Researcher: The binder covers a patch of helix, strand and loop near the C-terminus of ribosomal protein L7Ae from Acidaminococcaceae, where nonpolar side chains lie among charged ones.

The target sequence is MSEKDVAGALGLAQKAGKISSGDLGVKDALSGGKAKLLVIAADASPNTVKELKFLAEKASVPVISCMKRTELGLCIGKAPRAAVAVMDNGFAGLIMKKWNM

The starting nanobody is DVQLVESGGGVVQPGGSLRLSCVASGYISRNSPLGWYRQAPGKEREKVAHIVGNIFKFYADSAKGRFTISRDESKNTVYLQMNSLRPEDTAAYYCRAFDHFLSTSYWGQGTLVTVSS

This is the structural model for those sequences.
């Protein structure tokens, strides 16, 4: 299942120190040019989705919508997360491949 | 509204090359997946390649090493360079852009590629 493969890749990226999560962490990664991919939970609020997609567009950062907030947090060892930023092109490419395949 | 127009298809001998172009008329986010699908007679449509942003390129196994996807954002155009063509590559080739805001796809009308002796 594609969500399971994405969750595994996010876990590896977190272990490598290449994930930023939480509202402030994600926004800082987008504005600071560190984010390479934004993953938004499928059940994130409409206002959160609108805001984050706008910031990602400004930063030229691709976006995927994947997993519930609880699953997204769990795969990186955290409480539920509306979004995570992947800060590495290699992990970003891997995750997009697993989701779009 | 976004419209996608493919060109560059034709008839070519095995081992030959073709370059497909897809011009978009309208706004497509640089973060939207943009790429190529194909459908051979009697088969289901399949992904060939897509590009996200300016650096993330993805290929089906059948295309790896032979096809190259590229994008010229200034011309709102995506290209598929197809080398070492085989009869099995004969298909209608379709351009697709995915709008992640609306979760919907735009499709071109297709361009026909025929690889035969």

Numbering runs sequentially along each chain, without an antibody scheme. What holds them together?

Modeller: The binder's CDR1 hydrogen-bonds around target E57 and S60, CDR2 lies over target P62 and the helix carrying M96, and CDR3 meets target K53. All structures and shifts in binding here are computed, and none is measured.

Researcher: Take H to T at position 50 with F to Y at 58, both in CDR2. Binder H50 has no steady contact, while F58 rests on target G93, M96 and K97.

Modeller: The pair is predicted to be deleterious, so the starting design stays. Binder T50 touches target M101 and hydrogen-bonds to its backbone, but Y58 keeps only target K97, and binder V52 leaves target M96. The added hydroxyl may suit that nonpolar surface poorly, though neither change is isolated.

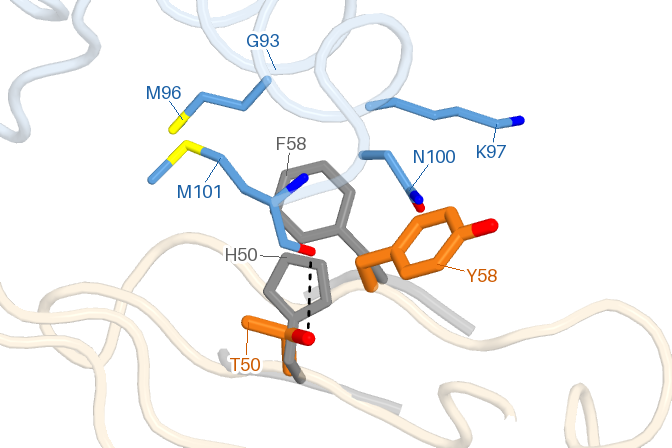
F58Y and H50T near target G93, M96, K97 and M101, with old side chains gray, new ones orange and target residues blue. Only one of the repeated predictions is pictured each time, with dashes for its possible hydrogen bonds; the text counts only contacts that most of the models share.

Researcher: What about H to T at both 50 and 100? Binder H100, in CDR3, hydrogen-bonds through its backbone to target K53.

Modeller: This is predicted to be strongly beneficial and becomes the best design so far. Binder T100 keeps that bond, T50 again engages target M101, and binder K47 and F58 now pack against M101 too. Smaller side chains may let the target's terminus settle in, but the credit belongs to the pair.

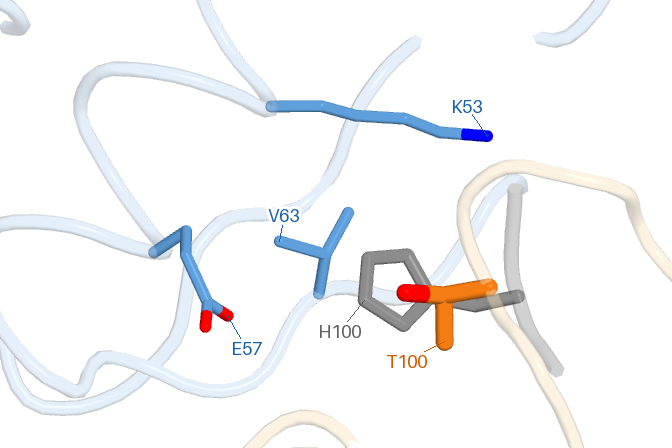
H100T with target K53, E57 and V63.

Researcher: On that design, consider S to W at 29 in CDR1 and F to E at 101. Binder S29 hydrogen-bonds to target E57, and F101 lies against target K53 and E57.

Modeller: Together they are predicted to be strongly deleterious. Binder W29 trades the hydrogen bond for packing on target E57 and V63, while E101 only grazes target K53. Losing either the polar bond or the ring's surface could be responsible.

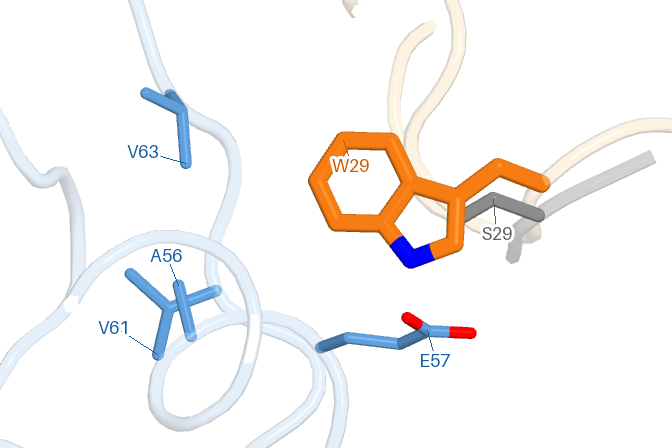
S29W with target A56, E57, V61 and V63.

Researcher: And F to L at 58 alone? That binder ring now spans target G93, M96, K97 and M101.

Modeller: The change is predicted to be deleterious by a wide margin. Binder L58 reaches only the two methionines, and binder K47 slips off target M101, though it gains a hydrogen bond to target N100. Being hydrophobic seems insufficient here. A broad, flat ring probably covers the helix better, especially over glycine, which has no side chain.

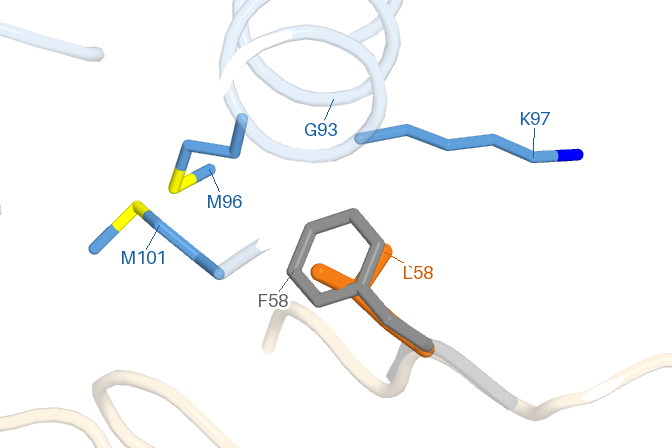
F58L with target G93, M96, K97 and M101.

Researcher: Suppose F to L at 58 comes with T to V at 50. Binder T50 touches target M101 and bonds to its backbone, close to where F58 sits.

Modeller: That is also predicted to be strongly deleterious, and no reliable bound arrangement emerges. Valine has threonine's shape without its hydroxyl, but the leucine is already costly alone, so valine's share is unknown.

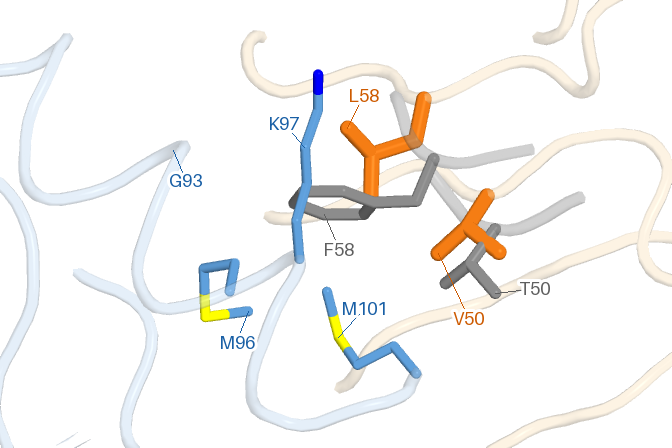
F58L and T50V with target G93, M96, K97 and M101.

Researcher: How about T to M at 50 and F to D at 101? These binder residues contact target M101 and the target K53 and E57 pair, respectively.

Modeller: The variant is predicted to be highly deleterious. Its placement is too uncertain to read contacts from. Methionine might crowd the target's terminus, or aspartate might be repelled by target E57.

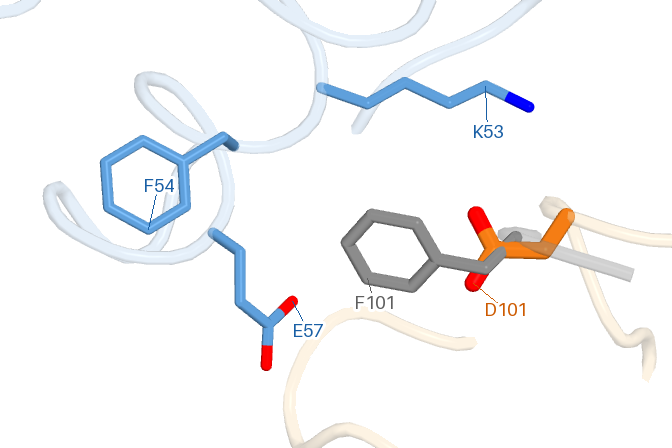
F101D with target K53, F54 and E57.

Researcher: Now T to H at 50, with T to V at 104 in CDR3. Binder T50 sits against target M101, and T104 has no lasting contact.

Modeller: The effect is predicted to be strongly deleterious. Binder H50 still bonds to and touches target M101, but binder K47 and F58 lose that residue, and K47 loses the backbone of target N100. Since V104 also stays clear of the target, histidine's bulk disturbing its neighbours is the likelier cause, though an effect of valine on the loop remains possible.

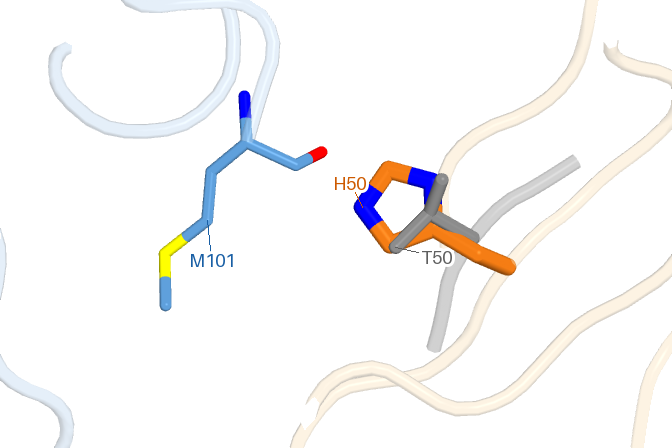
T50H with target M101.

Researcher: What does R to S at 30 do? In the best design so far, this CDR1 arginine only brushes target S60.

Modeller: It is predicted to be beneficial and is carried forward. Binder S30 hydrogen-bonds to target S60, and binder T100 gains packing on target V63. Meanwhile binder S29 exchanges its bond to target E57 for packing, and N31 leaves target P62. A short polar side chain probably fits this close approach better than a long, flexible one.

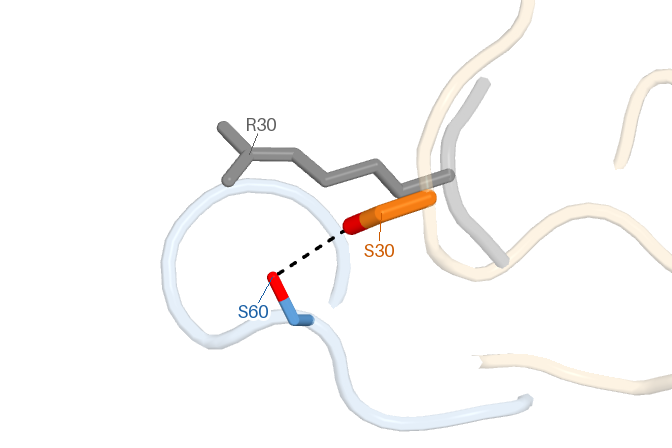
R30S with target S60.

Researcher: Then T to E at 100? Binder T100 touches target V63 and bonds through its backbone to target K53.

Modeller: Glutamate is predicted to be deleterious. Both contacts persist, but no salt bridge to the lysine appears. Binder F101 loses target K53, and target P62 passes from binder F56 to N31. The cost may lie in that rearrangement or in an unpaired charge beside a nonpolar residue.

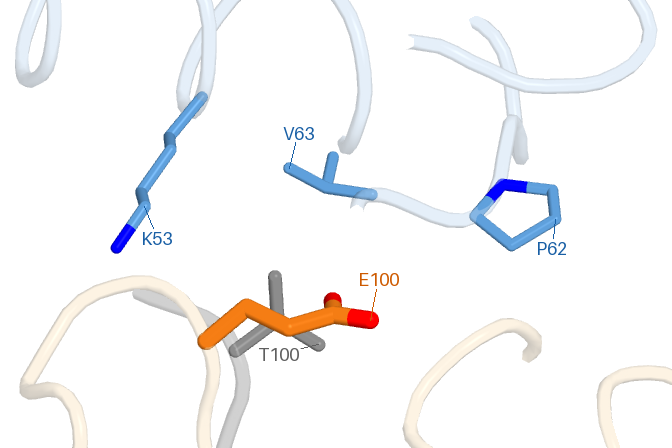
T100E with target K53, P62 and V63.

Researcher: Consider Y to W at 27 with F to L at 56. Binder Y27 hydrogen-bonds to target E57, while F56, in CDR2, nestles among target P62, N89, A92, G93 and M96.

Modeller: This combination is predicted to be severely deleterious, with no dependable docking geometry. It removes both a hydroxyl that bonds to the target and a ring that bridges loop and helix. Either loss could matter.

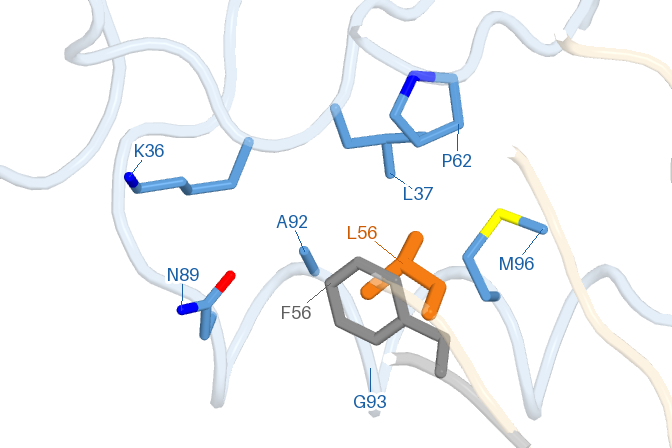
F56L with target K36, L37, P62, N89, A92, G93 and M96.

Researcher: What of P to W at 33 and S to Y at 103? Binder P33, in CDR1, touches target M101, and S103, in CDR3, hydrogen-bonds to target K53.

Modeller: These are predicted to be strongly deleterious together. Binder W33 reaches target M96, W99 and N100, but binder T50 and K47 each lose a contact with target M101. Binder Y103 gives up the lysine and scarcely meets target S65. The large rings may displace more useful contacts than they add.

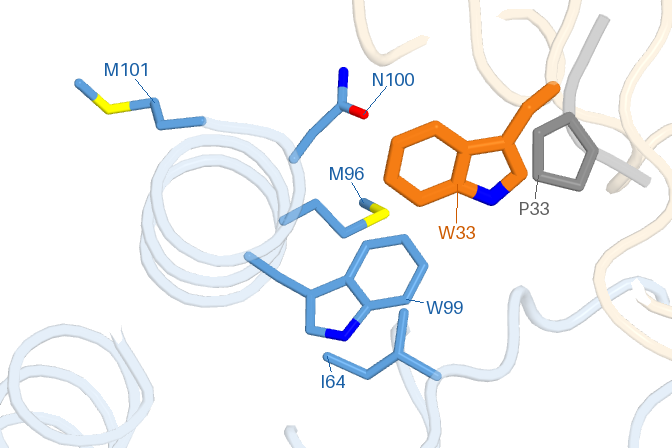
P33W with target I64, M96, W99, N100 and M101.

Researcher: And N to L at 31 with F to Y at 56? Binder N31 touches target S60 and V61 and bonds to the V61 backbone. Binder F56 occupies its site between target P62 and M96.

Modeller: The result is predicted to be heavily deleterious. Binder Y56 keeps most of its packing and hydrogen-bonds to target N89. Binder L31 packs along target E57 and S60 through P62, but the backbone bond goes, as does the bond from binder S30 to target S60. That suggests CDR1 needs its polar contacts, without clearing the tyrosine.

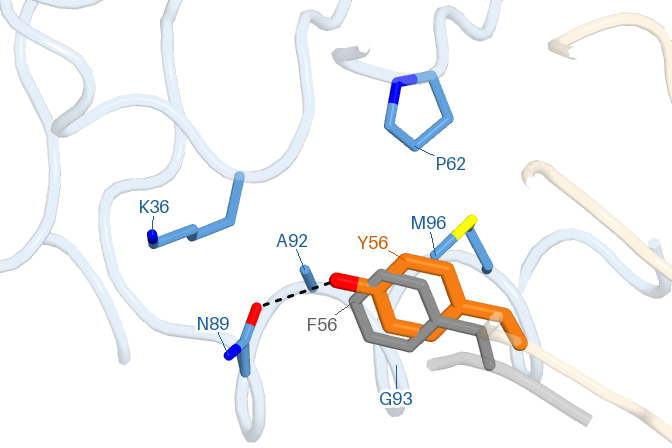
F56Y with target K36, P62, N89, A92, G93 and M96.

Researcher: How does S to E at 30 fare? The binder serine hydrogen-bonds to target S60.

Modeller: That change is predicted to be deleterious. Binder E30 still makes the bond, although binder T100 loses target V63. The contacts explain little, but with both arginine and glutamate behind serine, a small, uncharged residue seems preferred.

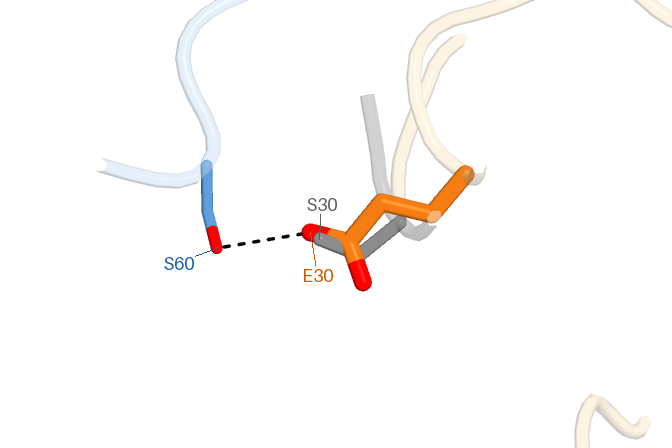
S30E with target S60.

Researcher: Take F to L at 56 with F to Y at 58. Between them, these binder rings cover target P62, the helix from N89 to K97, and M101.

Modeller: The pair is predicted to be strongly deleterious, and the binder finds no convincing position. Each change has appeared in another unfavorable pair, which fits a preference for phenylalanine at both sites without dividing the blame.

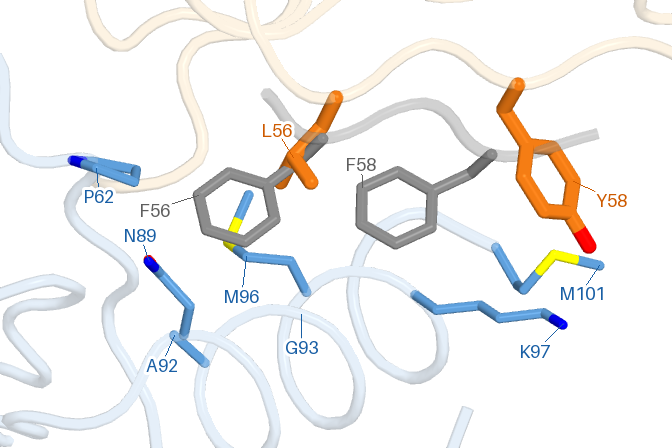
F56L and F58Y with target P62, N89, A92, G93, M96, K97 and M101.

Researcher: What about P to A at 33 and S to G at 103? Binder P33 rests on target M101, and S103 bonds to target K53.

Modeller: They are predicted to be deleterious. Binder A33 hardly reaches target M101, and G103 makes no stable contact. CDR3 shifts, with binder T100 bonding to the backbone of target V63 instead of to K53, and F101 reaching target I40 and V49. Lost contacts and more flexible loops may outweigh those gains.

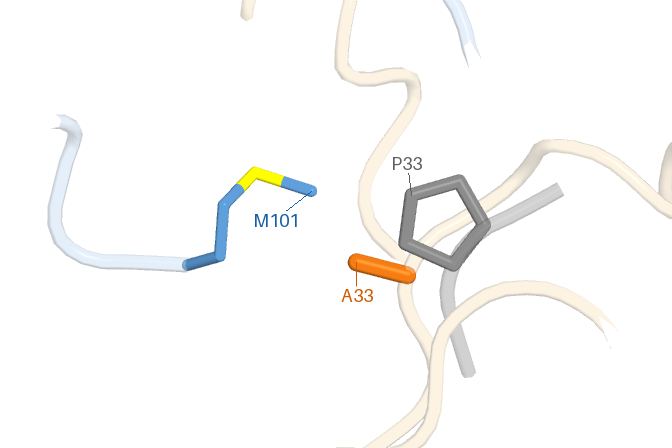
P33A with target M101.

Researcher: And G to S at 53 with F to I at 101? Binder G53, in CDR2, has no steady contact, while F101 now lies against target K50 and K53.

Modeller: This variant is predicted to be beneficial and becomes the best design so far. Binder S53 hydrogen-bonds to the backbone of target S60 and touches P62. Binder I101 packs against target I40, K53, V63 and S65. Binder T100 gives up its K53 bond and V63 packing, but binder D99 forms a salt bridge with target K53, and binder F98 meets target W99. The added hydroxyl and a branched side chain fitting against the strands could both contribute.

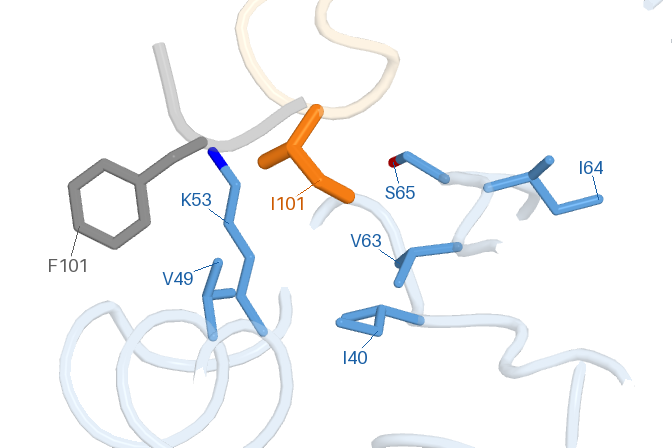
F101I, with the old binder laid onto the new pose, beside target I40, V49, K53, V63, I64 and S65.

Researcher: Which design is best overall?

Modeller: That one, which is predicted to bind far better than the start, with a confidently modelled interface. It carries R to S at 30, H to T at 50, G to S at 53, H to T at 100 and F to I at 101.

Its sequence is DVQLVESGGGVVQPGGSLRLSCVASGYISSNSPLGWYRQAPGKEREKVATIVSNIFKFYADSAKGRFTISRDESKNTVYLQMNSLRPEDTAAYYCRAFDTILSTSYWGQGTLVTVSS

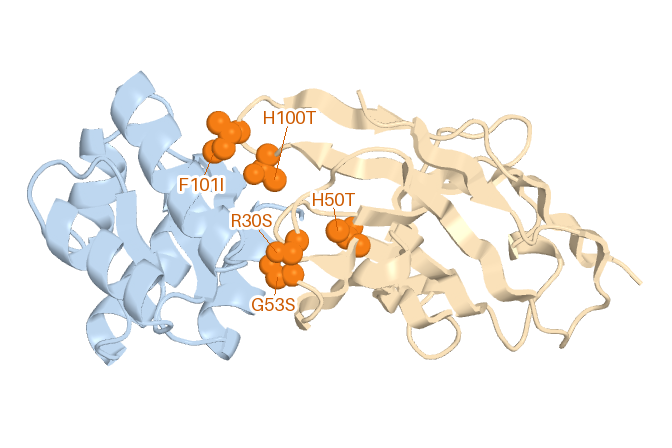
The whole final complex, with the target pale blue, the binder pale orange and side chains that differ from the start as orange spheres.

Researcher: What does this target want from a binder?

Modeller: The predictions favor phenylalanines at binder 56 and 58, covering target P62 and the helix around M96, with the evidence most direct for 58. Around target M101 they favor compact T50 and P33, leaving room for binder K47. Along target E57 to V61 they favor hydrogen-bonding side chains, namely binder Y27, S30, N31 and S53. In CDR3 they favor threonine at 100 and nonpolar isoleucine at 101 against the target's strands, with binder D99 pairing with target K53.

They disfavor leucine at binder 58, long charged residues at 30 and glutamate at 100. On the weaker evidence of paired changes, they also disfavor acids at binder 101, bulk at 33 or 50, and trading CDR1 hydrogen bonds for hydrophobic packing.